# Editing a nanobody against glycosyl transferase family 2

Our target was a glycosyl transferase family 2 protein.

Target sequence: MVSCTVCMIAKNEGPYLLEWVAYYRSLGFTKIVVYENNSTDRSAGILRKLASRKYIQHRTWKLGKYESPQITAYEDMVSRAETDWLLFVDCDEFLVMNKGSLFSMLEHIHPETDISAIGINWRVFGSSSNLVSDGRPVIERFVRASEPNFEANKHLKSFLRVGSIGAAIDMHLSDVTGRVVYADGSPLELESRGRASEIKFDVAQMNHYFGKTPEEYANKMLRGQGGAGENNHLKYWYNQELFQYHDRNEIEDLGALAHLDSVRSFIRENA

Starting nanobody: EVQLVESGGGLVQAGGSLRLSCVASGILSNLDTMAWYRQPPGNERDWVATIFLELAFYADSVKGRFTVSRDNAKNTLYLQMNSLEPEDTATYYCWDENRYIWGQGTLVTVSS

Backbone model:
Amino acid sequence: MVSCTVCMIAKNEGPYLLEWVAYYRSLGFTKIVVYENNSTDRSAGILRKLASRKYIQHRTWKLGKYESPQITAYEDMVSRAETDWLLFVDCDEFLVMNKGSLFSMLEHIHPETDISAIGINWRVFGSSSNLVSDGRPVIERFVRASEPNFEANKHLKSFLRVGSIGAAIDMHLSDVTGRVVYADGSPLELESRGRASEIKFDVAQMNHYFGKTPEEYANKMLRGQGGAGENNHLKYWYNQELFQYHDRNEIEDLGALAHLDSVRSFIRENA
Amino acid sequence: EVQLVESGGGLVQAGGSLRLSCVASGILSNLDTMAWYRQPPGNERDWVATIFLELAFYADSVKGRFTVSRDNAKNTLYLQMNSLEPEDTATYYCWDENRYIWGQGTLVTVSS
């Protein structure tokens, strides 16, 4: 049976971690691995509890002063990978299968051993006119997305065949030795690293909930992603224009709601 | 290993223009968050501009005078600097936020 690991690195994602884990569990991943990078909120405690219950593997990730936390954690994940396939996703990214299951996609593609990566196009989701968080899951609150041809949707998150991953690890598409395909197995042409020439959502898409509500976005700005010191750049440019760019509310998209009951049950059981 | 190499610095009179380049040894894309910083003599490094996706962001002191852009086919980040003032005198650095990599810097001197 084809196996796949999903991997994320988290910092200060406490409000979102139970939902994210519940969601990716419901997709049927063989392993869920979460790296945790010096959080100051409840993130580490939540992850330790989930790991003690064997829902995830939790790895505390200590940051070198001049090292990228995300790149170095993902390099560590590649060095340890034990499954056939590996997917790197952010805490605000949710894989949606539009046709078939995760397993059916992997079983279809895996036998073609020269295929090294499966590119999944972003689908950017806006605030759905919500101003503040009301405590409901992200997938329930945000149900409006960009038009399909929004340029940012050309960007990928990629399944990687573990034996084919090269030296250059990347959050969107790592260097690979073989072919890159869409989720339907058709050839994928890159405009640039991590960016496909065409957008395809017929089999799968990667919902990207970057901005969420204005309240949640403002909190993200105040905390920064790297904290003080060498990572202060986010405090200067992480602004309202970036929120507005991602606040795409043109099309109703309910696909992630297929997982809502499982997510709610898991959150209730593990809260 | 990705490396960043800046060029285009030099001596220019106030009111003049310069275009800085930052060539990356790796392949760039719109997914890379790239930035320009500058370090005036005897001072700390200050943020100048950032480019991410199709968006560009600027410090207040340079907004309207400086333009950041990139050409992914050439793996190059640019900073077009117009209406230069003596206060713009600094060593200018390219920064790859995703990989935490600085370039070596290129010196810009604006004379009165």

Every structure and outcome here came from computation, with no laboratory measurement behind it.

## 1. D to N at position 32

In silico, changing D to N at position 32, numbered sequentially along the nanobody, lowered affinity relative to the start, our reference. In CDR1, D32 had formed a salt bridge with target R193, whereas asparagine only grazed target H172. Binder I27 and S29 also lost their hydrogen bonds to that arginine, so the charge probably helped anchor the loop.

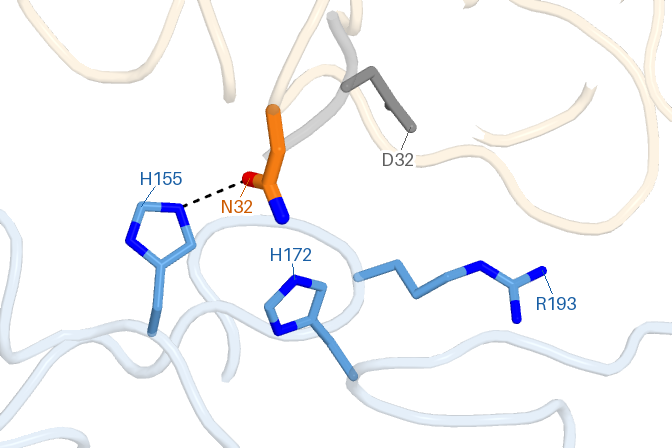
D to N at position 32, with the old side chain gray, the new one orange, and target H155, H172 and R193 blue. These views use one predicted model apiece and draw its polar contacts as dashes; the discussion ignores those that don't recur across predictions.

## 2. Positions 29, 57 and 97

The bottom line on S to Q at position 29, F to Y at 57 and E to M at 97: predicted binding was about the same, so the reference stayed. Binder Q29 lost the hydrogen bond to target R193. Binder Y57 left target W237, while M97 picked up that tryptophan in place of target H233. Gains and losses may have cancelled.

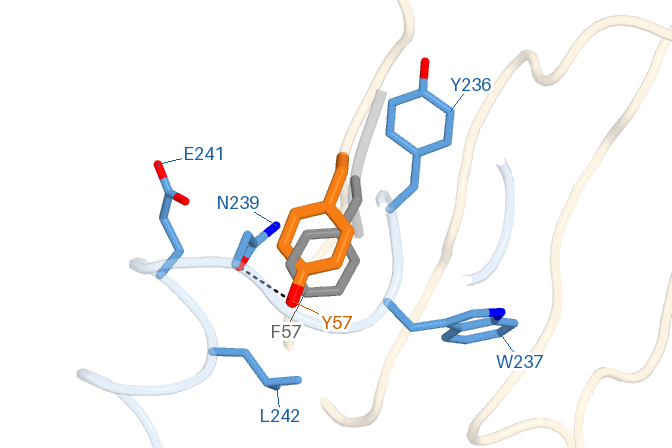
F to Y at position 57, with target W237, N239 and E241.

## 3. Positions 29, 32 and 55

Think of S to Q at position 29, D to W at 32 and L to Y at 55 as a large downgrade to predicted binding. The nanobody could not be placed reliably. Losing the aspartate that paired with target R193 was one suspect, but I couldn't separate the edits.

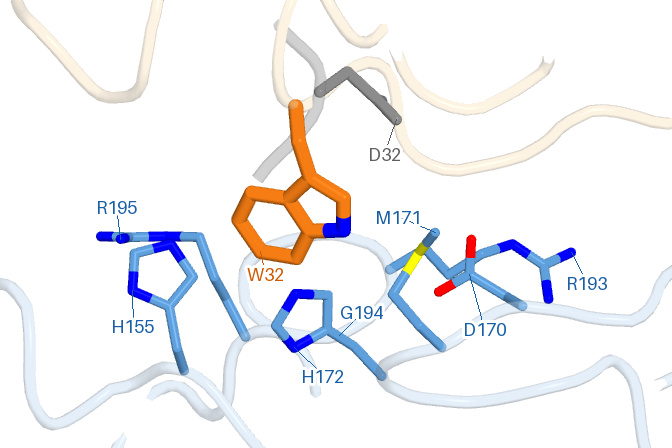
D to W at position 32, with target H155, H172 and R193.

## 4. Positions 28, 50 and 54

Under L to D at position 28, T to N at 50 and E to Y at 54, modelled affinity went down. Binder Y54 removed a like-charge pairing with target E151, and N50 still lay against target W237. But binder I27 and S29 lost hydrogen bonds to target R193, and a new one from D28's backbone perhaps didn't compensate.

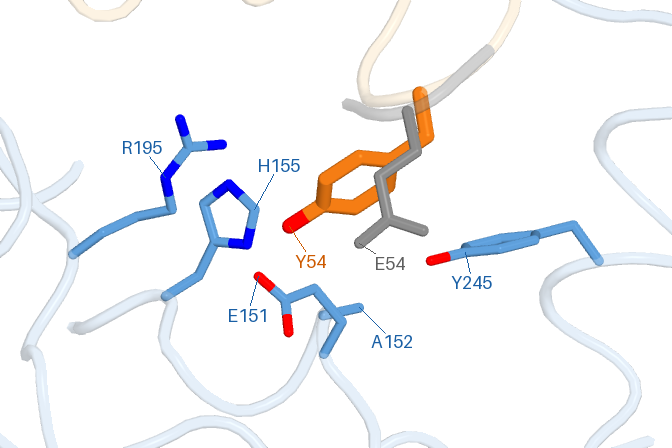
E to Y at position 54, with target E151, A152 and Y245.

## 5. T to S at position 50

If I had to sum up the prediction for T to S at position 50 in a word, it'd be neutral. With a methyl group gone, this CDR2 residue moved from target W237 to Y236. CDR1 hydrogen bonds to target R193 vanished here too, so losing them wasn't always costly. The start remained the reference.

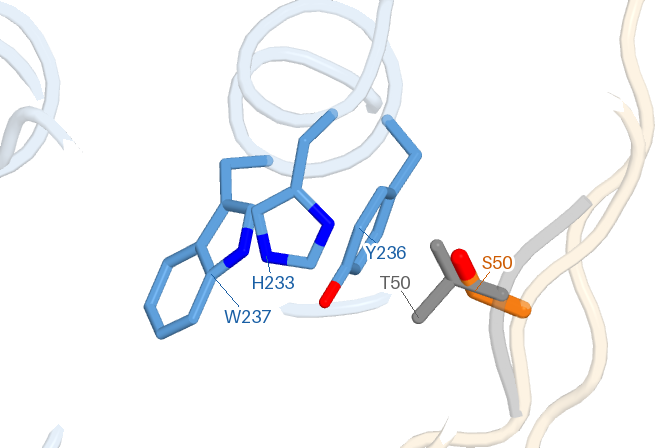
T to S at position 50, with target Y236 and W237.

## 6. Positions 32, 50 and 100

In silico, affinity fell steeply with D to Q at position 32, T to R at 50 and Y to I at 100. No dependable pose emerged. The original residues had touched target R193, W237 and the Y66–P69 stretch, respectively, so several patches may have suffered at once.

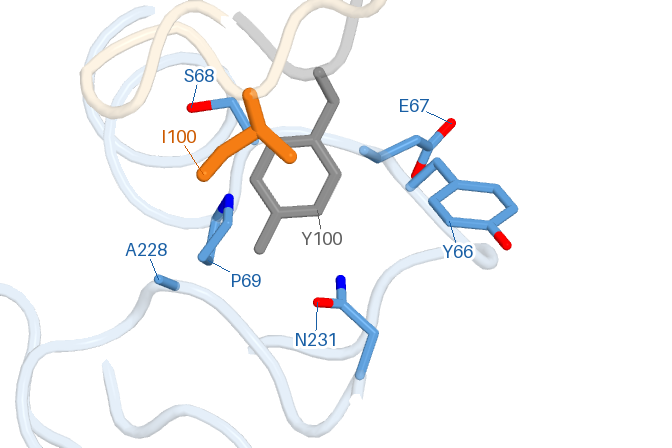
Y to I at position 100, with target Y66, E67, S68 and P69.

## 7. L to F at position 53

The bottom line on L to F at position 53: improved predicted binding, and a new reference. The leucine had rested against target Y245, while phenylalanine reached target W122 and H155, where a flat ring plausibly suited its aromatic neighbours. Elsewhere, binder Y37 and W95 gained packing against target A228 and G229.

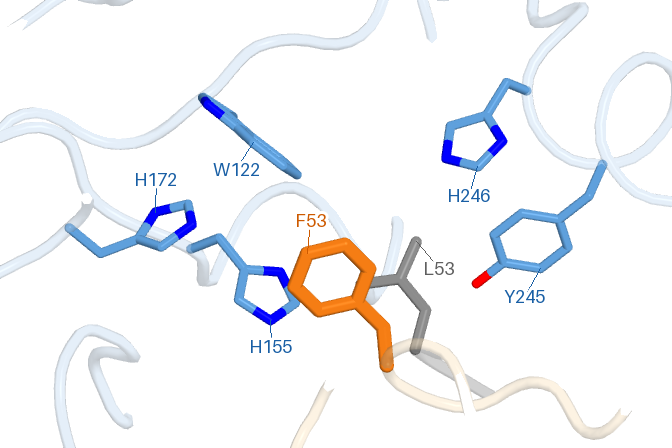
L to F at position 53, with target W122, H155 and Y245.

## 8. L to Y at position 55

Think of L to Y at position 55 as a major downgrade to computed binding. Both side chains lay against target Y245. Binder F57 lost touch with target E241, and binder R99 approached the like-charged target R193, but these modest changes didn't explain so large a drop.

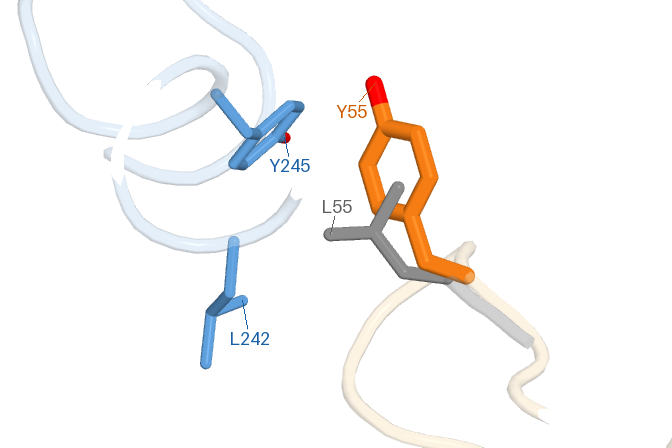
L to Y at position 55, with target L242 and Y245.

## 9. R to S at position 99

Under R to S at position 99, expected affinity went down sharply. This CDR3 arginine had hydrogen-bonded to the backbone of target I169. Serine was probably too short to substitute, though without a reliable pose I could only infer that.

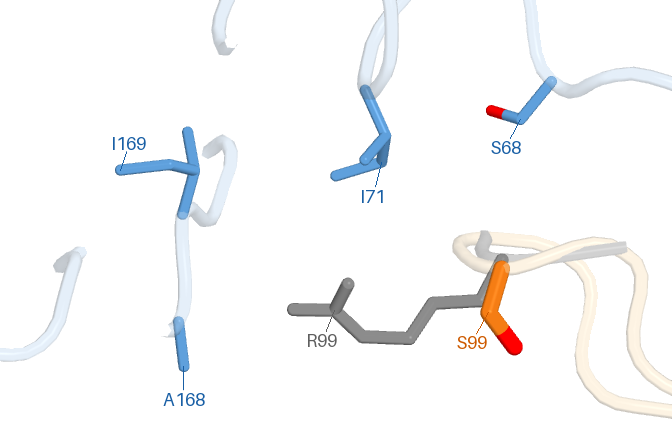
R to S at position 99, laid onto the reference's pose, with target S68, I71, A168 and I169.

## 10. Positions 50, 99 and 100

If I had to sum up T to V at position 50, R to W at 99 and Y to L at 100, it'd be much worse predicted binding. The pose shifted, although binder V50 still met target W237. Binder W99 traded the hydrogen bond to target I169 for packing against target S68 and I71. Of the tyrosine's broad patch, L100 kept only target P69. I suspected the CDR3 edits, but neither was isolated.

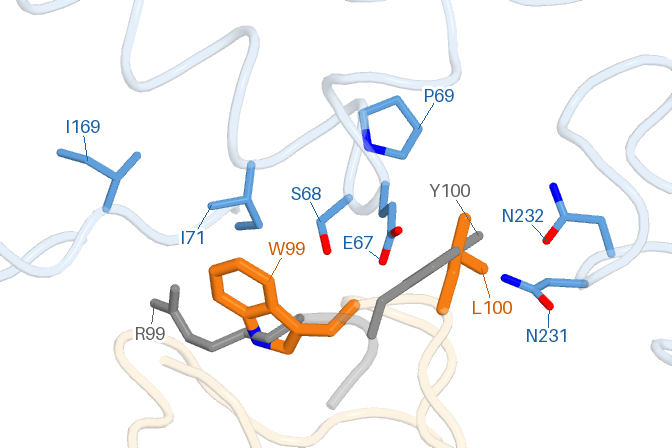
R to W at position 99 and Y to L at 100, with target S68, P69, I71 and I169.

## 11. F to L at position 52

In silico, F to L at position 52 left affinity far below the reference's, with no trustworthy pose. The ring had sat against target W237 and L242. Leucine is hydrophobic too, so size or aromatic shape probably mattered here.

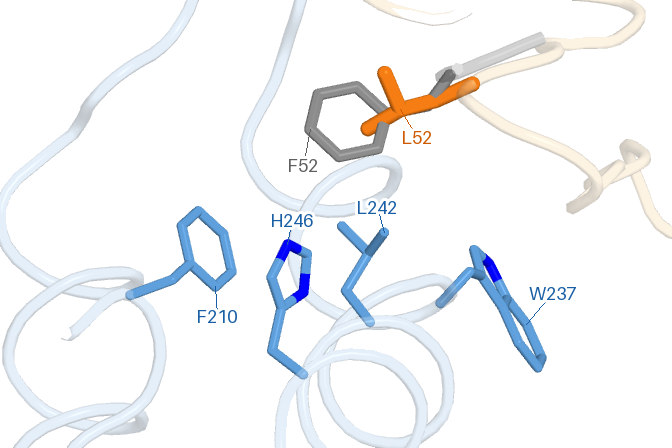
F to L at position 52, with target F210, W237, L242 and H246.

## 12. Positions 53, 55 and 57

The bottom line on F to Y at position 53, L to V at 55 and F to V at 57: modelled binding improved, and all three entered the reference. Binder Y53 kept target W122 and H155 and added a hydrogen bond to target H172, presumably through its hydroxyl. Binder V55 touched target L242 as well as Y245, while the smaller V57 retained target W237 and N239. The credit belonged to the set.

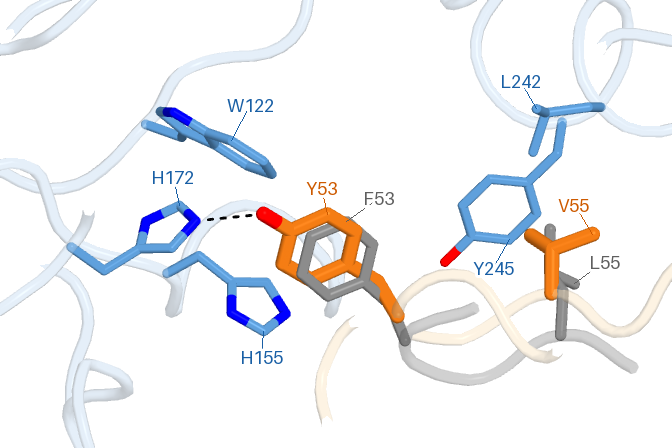
F to Y at position 53 and L to V at 55, with target W122, H155, H172, L242 and Y245.

## 13. Positions 56, 97 and 98

Think of A to P at position 56, E to D at 97 and N to A at 98 as an upgrade to predicted binding, carried into the reference. Their own contacts didn't explain it. Position 56 still had no stable partner, binder D97 kept target H233, K235 and W237, and A98 kept target S68 and M171. Proline may have stiffened CDR2, where F52 gained target Y238 and E54 gained hydrogen bonds to target A152 and Y245, but it wasn't tested alone.

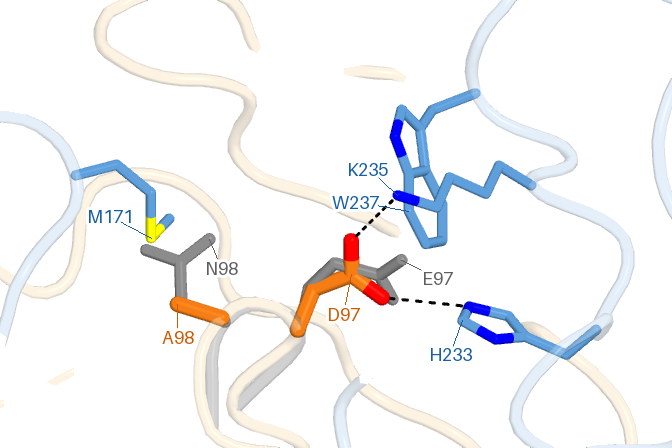
E to D at position 97 and N to A at 98, with target M171, H233, K235 and W237.

## 14. W to S at position 95

Under W to S at position 95, computed affinity went down, and the reference stood. Tryptophan had covered target G229, whereas serine found no lasting contact, and binder Y37 lost target A228. A broad ring likely suited this loop of small residues.

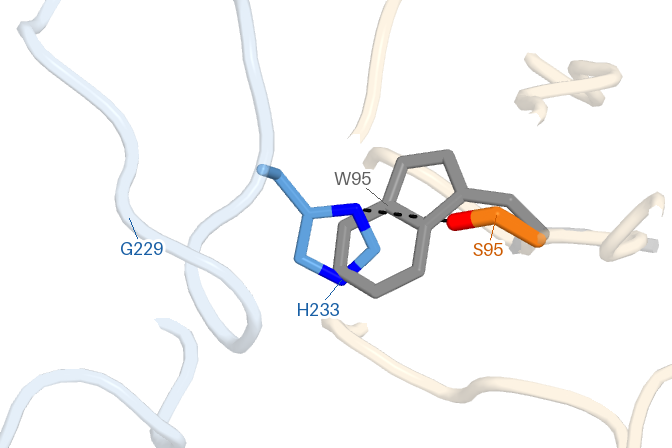
W to S at position 95, with target G229 and H233.

## What the predictions favored

Design 13 was the best overall, with predicted binding far better than the start's. It carried Y53, V55, P56, V57, D97 and A98.

Final nanobody: EVQLVESGGGLVQAGGSLRLSCVASGILSNLDTMAWYRQPPGNERDWVATIFYEVPVYADSVKGRFTVSRDNAKNTLYLQMNSLEPEDTATYYCWDDARYIWGQGTLVTVSS

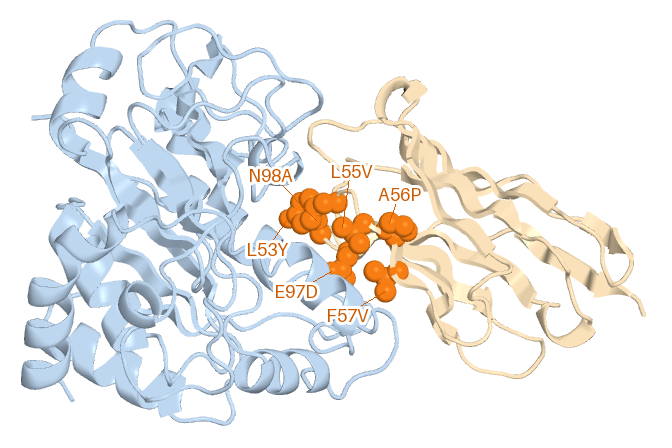
The final complex, with the target pale blue, the binder pale orange and side chains that differ from the start as orange spheres.

So what did this target want? The predictions favored aromatic binder residues: F52 against target W237 and L242, a ring at 53 against target W122 and H155, and W95 over target G229. They also favored aspartate over asparagine at 32, and a long hydrogen-bond donor, R99, reaching target I169. Binder Y100's broad packing, an acid at 97 beside target K235, and compact valines at 55 and 57 featured in the best design, though none was tested alone.

The predictions argued against shrinking binder positions 52, 95 or 99, neutralizing 32, or putting tyrosine at 55.